# Side-chain swaps in a minibinder against a MarR family regulator

A loop tryptophan, set among helices that offer both nonpolar side chains and arginines, distinguishes this site on a MarR family winged helix-turn-helix transcriptional regulator from Alicyclobacillus. The binder has 64 residues in three helices. All structures and effects described here are computational predictions, and real binding may differ.

Target sequence: MFEDKDQTPAHKLFQSFMRFRRVHWLGPRASGRKPSDIRVLFVIRRGEKHHASGYKVSEISELLHVAVPTVTQLIKGLEASGYVERRVDESDKRVTRVRLTEKGQAEIVKARSETLQSLNGLVEYLGAEQSEQLAHLLAQVCQYYQGSEERLMSGEEHR

Starting binder: DDDDEEDERILDLGEALILFDALANGGKMTEEVELGIDIIAEASKDPEEARRFLKSFFRSFFSQ

A model of the two together, with the target as the first chain:
Amino acid sequence: MFEDKDQTPAHKLFQSFMRFRRVHWLGPRASGRKPSDIRVLFVIRRGEKHHASGYKVSEISELLHVAVPTVTQLIKGLEASGYVERRVDESDKRVTRVRLTEKGQAEIVKARSETLQSLNGLVEYLGAEQSEQLAHLLAQVCQYYQGSEERLMSGEEHR
Amino acid sequence: DDDDEEDERILDLGEALILFDALANGGKMTEEVELGIDIIAEASKDPEEARRFLKSFFRSFFSQ
């Protein structure tokens, strides 16, 4: 009757998945700001790496998969709070591009620092050896599910 | 040297946790997951490759 117990490896894995879904592991969020606001700042910073004057609003809209009017509202709010600034495009004065201010850049640095500190705290808690094993096992889980999709599409077993 | 090794360990764990979090939520790309991707990818040696890699896994699960 030991086989009637719900303690199989599959049940333990399922329970672990369900517990993890309830945990906010990314550490303290930067000063209580919405993730969407911080995420927009990261996209704007990426634009500065690809174009000296930053991305156009339309390019930010495409990257975020959010309609242009919604992005425009987000940017207006961020600009009013001092995180971003809008600049006229060099080659087309009717086009506006978006860049970070010093305050916006500082917010990204803080969000990154808080997240890396949270991960470092987890490594200290688990120890280096178990942290590496955990990362490896989680990666294998993801490969398994992606590999299952590839095997299905590749048709190695034609039945 | 030691700092490089520890940084890679932290980033590897972060990438794995992001992927696992998405898996545990049915492959859903929450704004928190997307923020995590941006943070971890920008700390990587090749941010654009890391971002593309992480998002391709999520696309697999999201398309159910």
């Amino acid at each position: 009757m030991f086989e009637d117990k719900d303690q199989t490896p599959a049940h333990k894995l399922f329970q672990s998945f369900m517990r993890f879904r309830r945990v906010h592991w990314l550490g303290p969020r930067a000063s209580g700001r919405k993730p969407s606001d911080i995420r927009v700042l990261f996209v704007i910073r990426r634009g500065e790496k690809h174009h000296a004057s930053g991305y156009k609003v339309s390019e930010i809209s495409e990257l975020l998969h959010v309609a242009v009017p919604t992005v425009t509202q987000l940017i207006k709010g961020l600009e009013a709070s001092g995180y971003v600034e809008r600049r006229v495009d060099e080659s087309d004065k009717r086009v506006t591009r978006v860049r970070l201010t010093e305050k916006g850049q500082a917010e990204i640095v803080k969000a990154r620092s808080e997240t890396l500190q949270s991960l470092n705290g987890l490594v200290e808690y688990l120890g280096a050896e178990q942290s590496e094993q955990l990362a490896h096992l989680l990666a294998q889980v993801c490969q398994y599910y992606q590999g299952s999709e590839e095997r299905l599409m590749s048709g190695e077993e034609h039945r | 040297d030691d700092d490089d090794e520890e940084d890679e360990r932290i980033l590897d764990l972060g990438e794995a946790l992001i992927l696992f979090d998405a898996l545990a939520n049915g492959g859903k790309m929450t704004e928190e997951v997307e923020l995590g991707i941006d943070i971890i990818a920008e700390a990587s040696k090749d941010p654009e490759e890391a971002r593309r890699f992480l998002k391709s896994f999520f696309r697999s699960f999201f398309s159910q």

Each round makes swaps in the parent, the best binder so far, which is replaced only when a variant improves on it.

## Round 1

Relative to the parent, R9T/A16L/A43L probably binds far worse. The model finds no reliable placement for it. Binder Arg9 loses its salt bridge to target Glu132, and leucine may crowd the spot where binder Ala16 meets target Ala135 and Leu138. Binder Ala43 only grazes target Arg112. No single swap can be blamed.

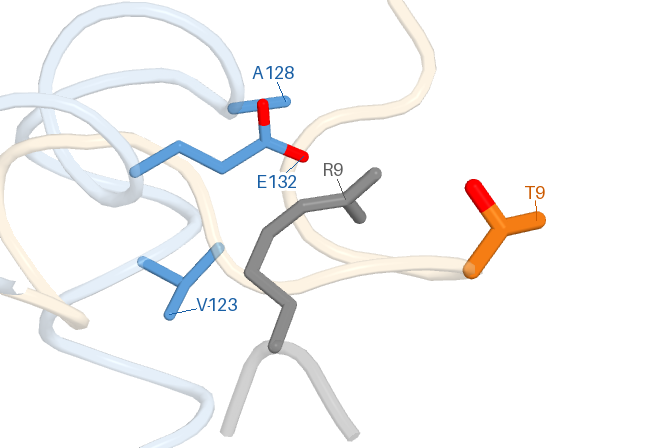
R9T overlaid on the parent's pose near target Val123, Ala128 and Glu132, with the old side chain gray, the new one orange and target residues blue. Throughout, dashed lines are the polar contacts of just the one model drawn; the text goes by what most predictions agree on, which may be fewer bonds.

## Round 2

The model predicts that D12F greatly weakens the interface. Binder Asp12, in helix 1, only brushes target Ala135, yet the variant has no dependable binding mode. A large aromatic ring may not fit here.

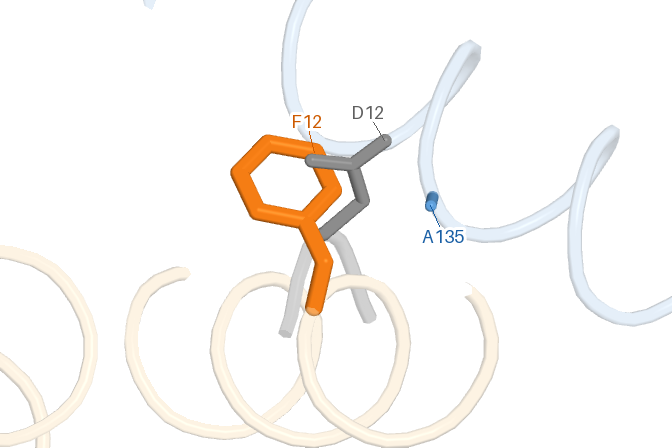
D12F overlaid on the parent's pose beside target Ala135.

## Round 3

Predicted binding after G14R is worse than the parent's. Binder Gly14 lies at the edge of contact with target Trp25 and Leu119, and the variant's placement is uncertain. A long, charged side chain plausibly suits these nonpolar neighbours poorly.

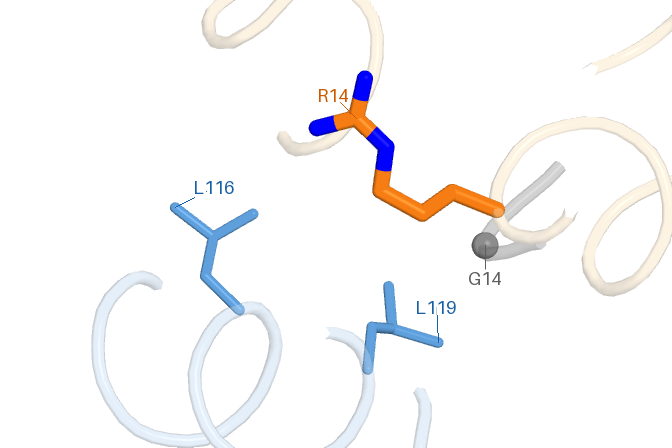
G14R with target Leu116 and Leu119.

## Round 4

The binder with L13V/D21N/E34L should bind about as avidly as the parent, which is retained. Binder Leu13 reaches target Leu122, Leu134 and Ala135, whereas the shorter valine meets Ser131. Binder Asn21 keeps the contact with target Phe20, and binder Leu34 stays against target Arg39 without the salt bridge. Together, these losses appear tolerable.

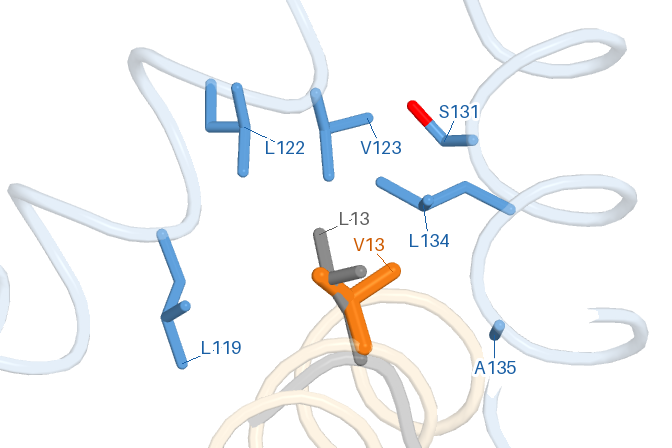
L13V with target Leu122, Ser131, Leu134 and Ala135.

## Round 5

Compared with the parent, E42R/E48R/R51L probably binds much worse. No convincing complex emerges. Binder Glu42 pairs with target Arg45 and binder Glu48 skirts target Arg46, so both new arginines face positive charge. This may outweigh removing the repulsion between binder Arg51 and target Arg46.

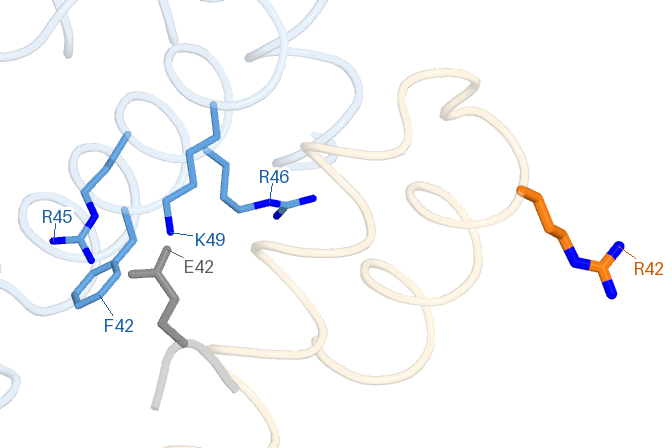
E42R overlaid on the parent's pose near target Phe42, Arg45, Arg46 and Lys49.

## Round 6

According to the model, E32A/E42D/S56N weakens the interface severely. The variant cannot be placed with confidence. Binder Glu32 rests against target Pro35, while binder Ser56 makes no lasting contact. Aspartate keeps the charge of binder Glu42 but may be too short to reach target Arg45, although that swap is not isolated.

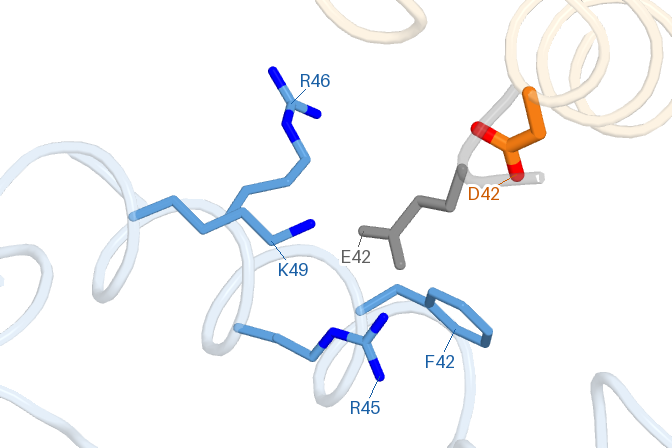
E42D overlaid on the parent's pose near target Phe42 and Arg45.

## Round 7

After R9I/A24H/A43D, computed binding is far poorer than the parent's. The binding mode is unresolved. Isoleucine cannot keep binder Arg9's salt bridge, histidine alters binder Ala24's contact with target Phe17 and Arg21, and binder position 43 gains a charge near target Arg112. Their separate effects are unknown.

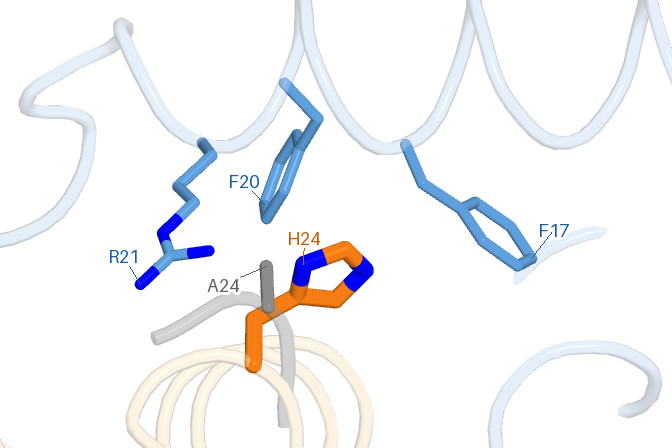
A24H with target Phe17, Phe20 and Arg21.

## Round 8

The binder with A24D should bind far less avidly than the parent. Binder Ala24 touches target Phe17 and hydrogen-bonds through its backbone to target Arg21, but the variant finds no settled position. Despite the nearby arginine, a carboxylate may be costly to bury against the aromatic ring.

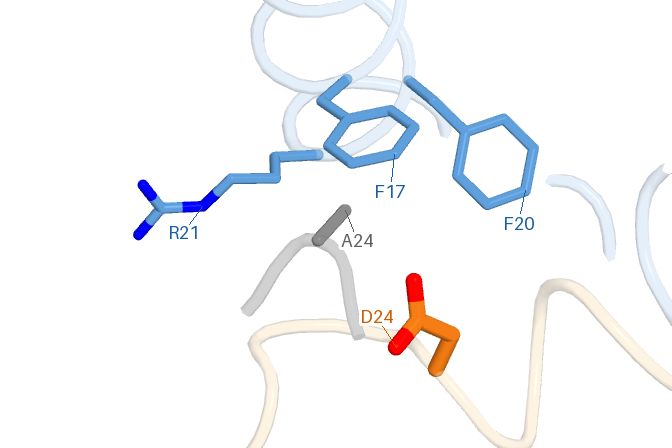
A24D overlaid on the parent's pose near target Phe17, Phe20 and Arg21.

## Round 9

Relative to the parent, E31P probably binds about the same, and it is not kept. Proline preserves binder Glu31's contact with target Ser36, suggesting that this helix 2 position needs no charge.

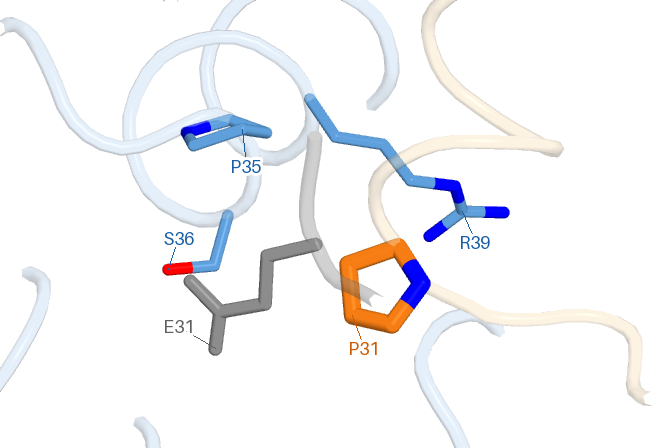
E31P with target Pro35, Ser36 and Arg39.

## Round 10

The model predicts that E15R/L23M/K55L strengthens the interface, and this variant becomes the parent. Binder Leu23 meets target Tyr145, and the flexible methionine reaches Val141 as well. Replacing binder Lys55 removes a positive charge near target Arg39, while binder position 15 remains out of steady contact. Binder Asp38 also gains a salt bridge to target Arg46. Better packing and reduced repulsion may both contribute.

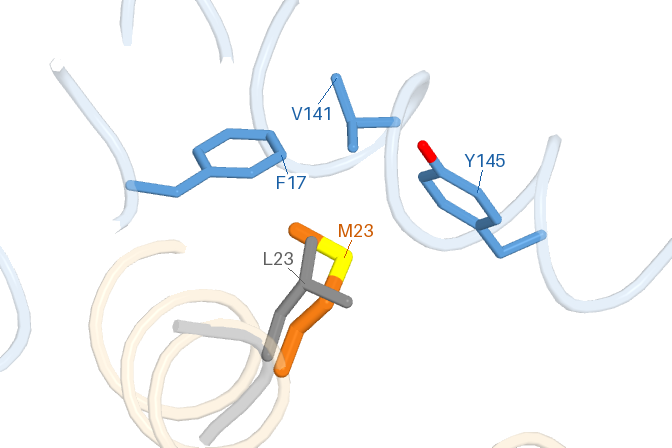
L23M with target Phe17, Val141 and Tyr145.

## Round 11

Predicted binding after M23L/L35Q/I39R is much worse than the parent's. The model settles on no clear arrangement. Besides reverting the methionine, the swaps put polar groups into helix 2's nonpolar face, where binder Leu35 meets target Pro35, Ile38 and Phe42, and binder Ile39 meets target Phe42, Arg112 and Thr115. Disrupting that face is a plausible cause.

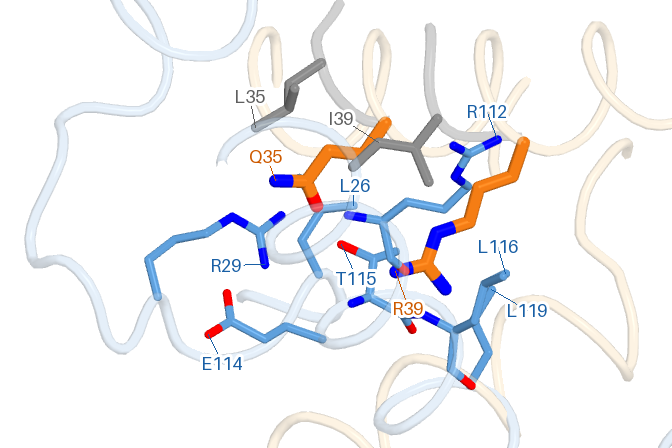
I39R and L35Q overlaid on the parent's pose near target Leu26, Arg29, Arg112 and Thr115.

## Round 12

The binder with I39N is expected to bind less avidly than the parent. Asparagine makes only glancing contact with target Leu26, Phe42 and Thr115, in place of isoleucine's close fit. Contacts shift elsewhere too: binder Asp7 and Leu11 reach target Leu116, while binder Asp21 loses a hydrogen bond to target Trp25. This single swap suggests that position 39 needs nonpolar bulk.

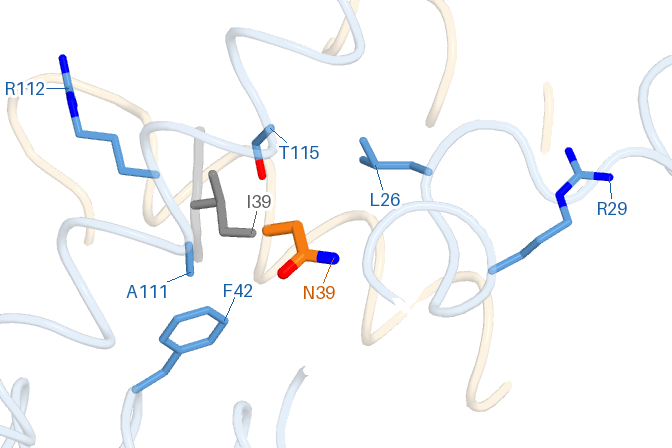
I39N with target Leu26, Phe42, Arg112 and Thr115.

## Round 13

Against the parent, R9V/I10A/A24Y probably binds about equally, so the parent stays. Binder Val9 meets target Val123 and Glu132 instead of Ala128, and binder Ala10 retains isoleucine's contacts with target Leu119 and Asn120. Binder Tyr24 lies against target Phe17 and Arg21 in place of the backbone hydrogen bond. Apparently Arg9 is dispensable in this combination, and size alone does not explain the earlier losses involving position 24.

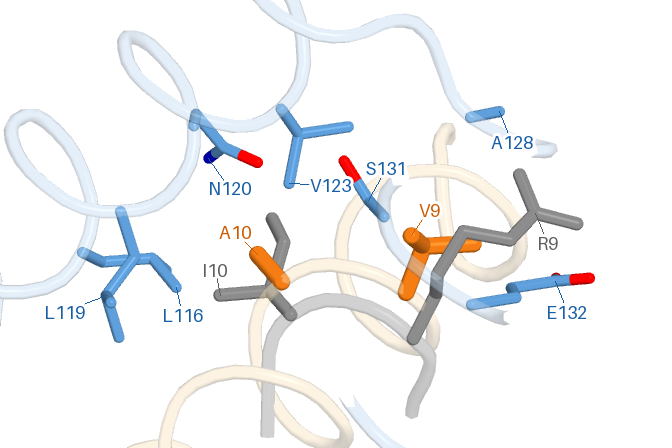
I10A and R9V with target Leu119, Asn120, Val123, Ala128 and Glu132.

## Round 14

In the model, D7L/D12S/V33I strengthens the interface, and all three swaps are carried forward. Binder position 7 still has no steady partner, Ser12 brushes target Ala135 as aspartate did, and Ile33 newly grazes target Trp25 and Leu26. Binder Arg9 adds contacts with target Val123 and Ser131, and binder Ile39 with target Ala111, although binder Asp38 loses its salt bridge to target Arg46. The gain may reflect better overall seating.

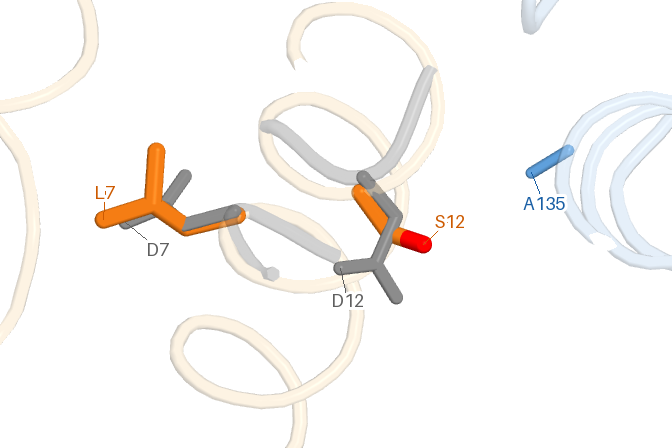
D12S and D7L, with target Ala135.

## Round 15

Computed binding after F20M/I33M/E42R is far below the parent's. The variant has no trustworthy placement. Binder Phe20 fills a nonpolar patch of target Phe17, Phe20, Leu138 and Val141, while binder Ile33 is peripheral. Binder Glu42 pairs with target Arg45, Lys49 and Arg112. Either losing the ring or reversing the charge could account for the result.

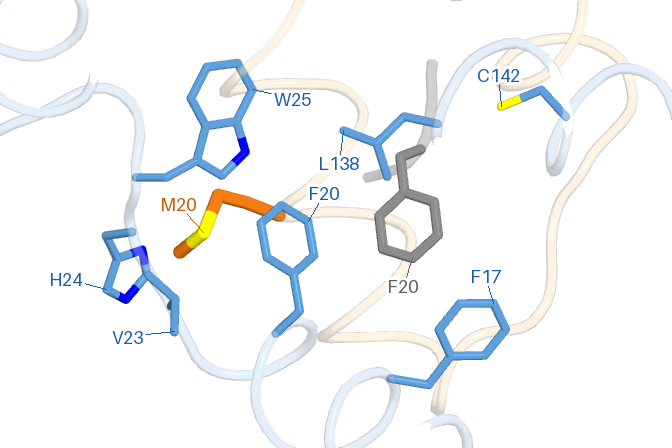
F20M overlaid on the parent's pose near target Phe17, Phe20, Trp25 and Leu138.

## Round 16

The binder with L19A should bind more avidly than the parent, and it takes over that role. Both side chains only skim target Cys142 from helix 1, and binder Glu42 loses its salt bridge to target Lys49. The contacts do not explain the gain.

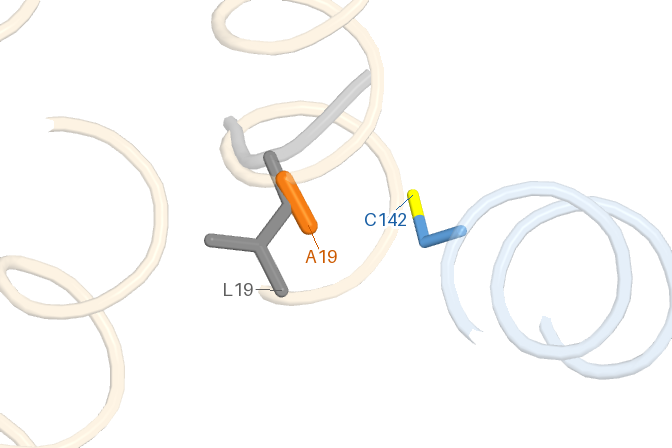
L19A beside target Cys142.

## Round 17

Relative to the parent, D3E probably binds much the same and is not adopted. Neither acid makes lasting target contact from this position near the binder's N-terminus.

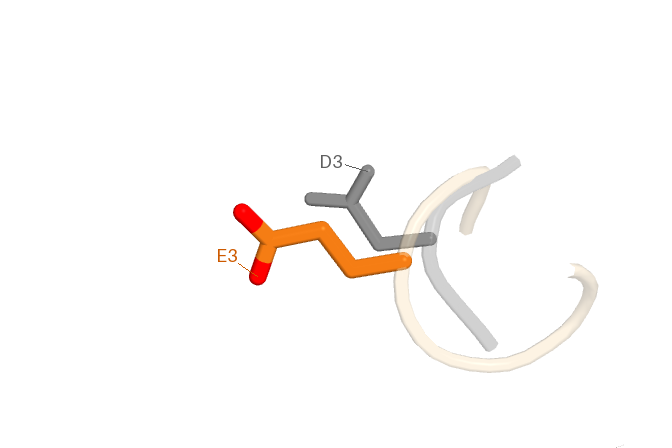
D3E, with no target residue close enough to be drawn.

## Round 18

The model predicts that E32V leaves the interface about as strong, so the parent is retained. Valine gives up binder Glu32's salt bridge to target Arg29, keeps the contact with target Pro35 and adds Leu26. Binder Glu42 also gains a salt bridge to target Arg112. These changes may offset one another.

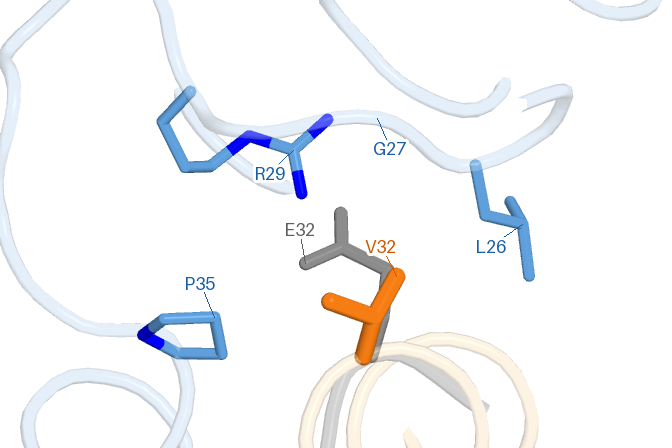
E32V with target Leu26, Arg29 and Pro35.

## The final design and what the target favors

The best design comes from round 16 and carries D7L/D12S/E15R/L19A/L23M/V33I/K55L. It is predicted to bind far better than the starting binder, with a confidently modelled interface.

Final binder: DDDDEELERILSLGRALIAFDAMANGGKMTEEIELGIDIIAEASKDPEEARRFLLSFFRSFFSQ

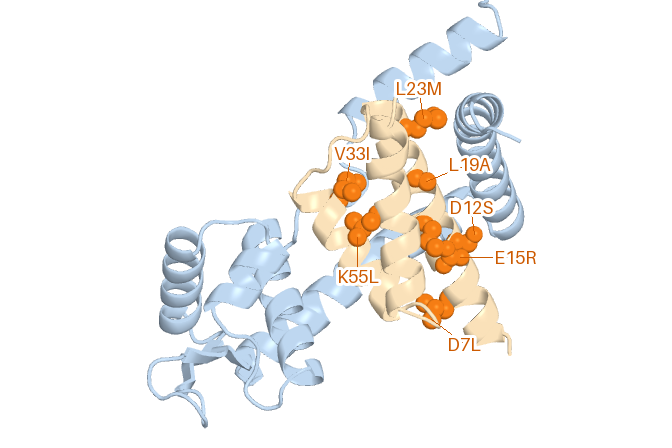
The final complex, with the target pale blue, the binder pale orange and side chains that differ from the start as orange spheres.

The predictions favor two nonpolar faces on the binder. In helix 1, Leu13, Ala16, Leu17, Ile18, Phe20 and Met23 cover a target surface that includes Phe17, Phe20, Trp25, Leu134, Leu138, Val141 and Tyr145. In helix 2, Leu35 and Ile39 meet target Phe42, with position 39 giving the clearest evidence for a hydrophobic side chain.

Beside helix 2, the target's arginines appear to favor acids. Binder Glu34 and Asp38 pair with target Arg39, and binder Glu42 with target Arg45. Every variant that changes Glu42 fares far worse in the model, though always alongside other swaps. The salt bridges from binder positions 32 and 34 seem replaceable by nonpolar contact.

Small residues are favored at binder positions 12, 14 and 19, even though they make little contact. The predictions argue against phenylalanine at 12, arginine at 14, aspartate at 24 and asparagine at 39 and, less directly, against added positive charge facing the target's arginines.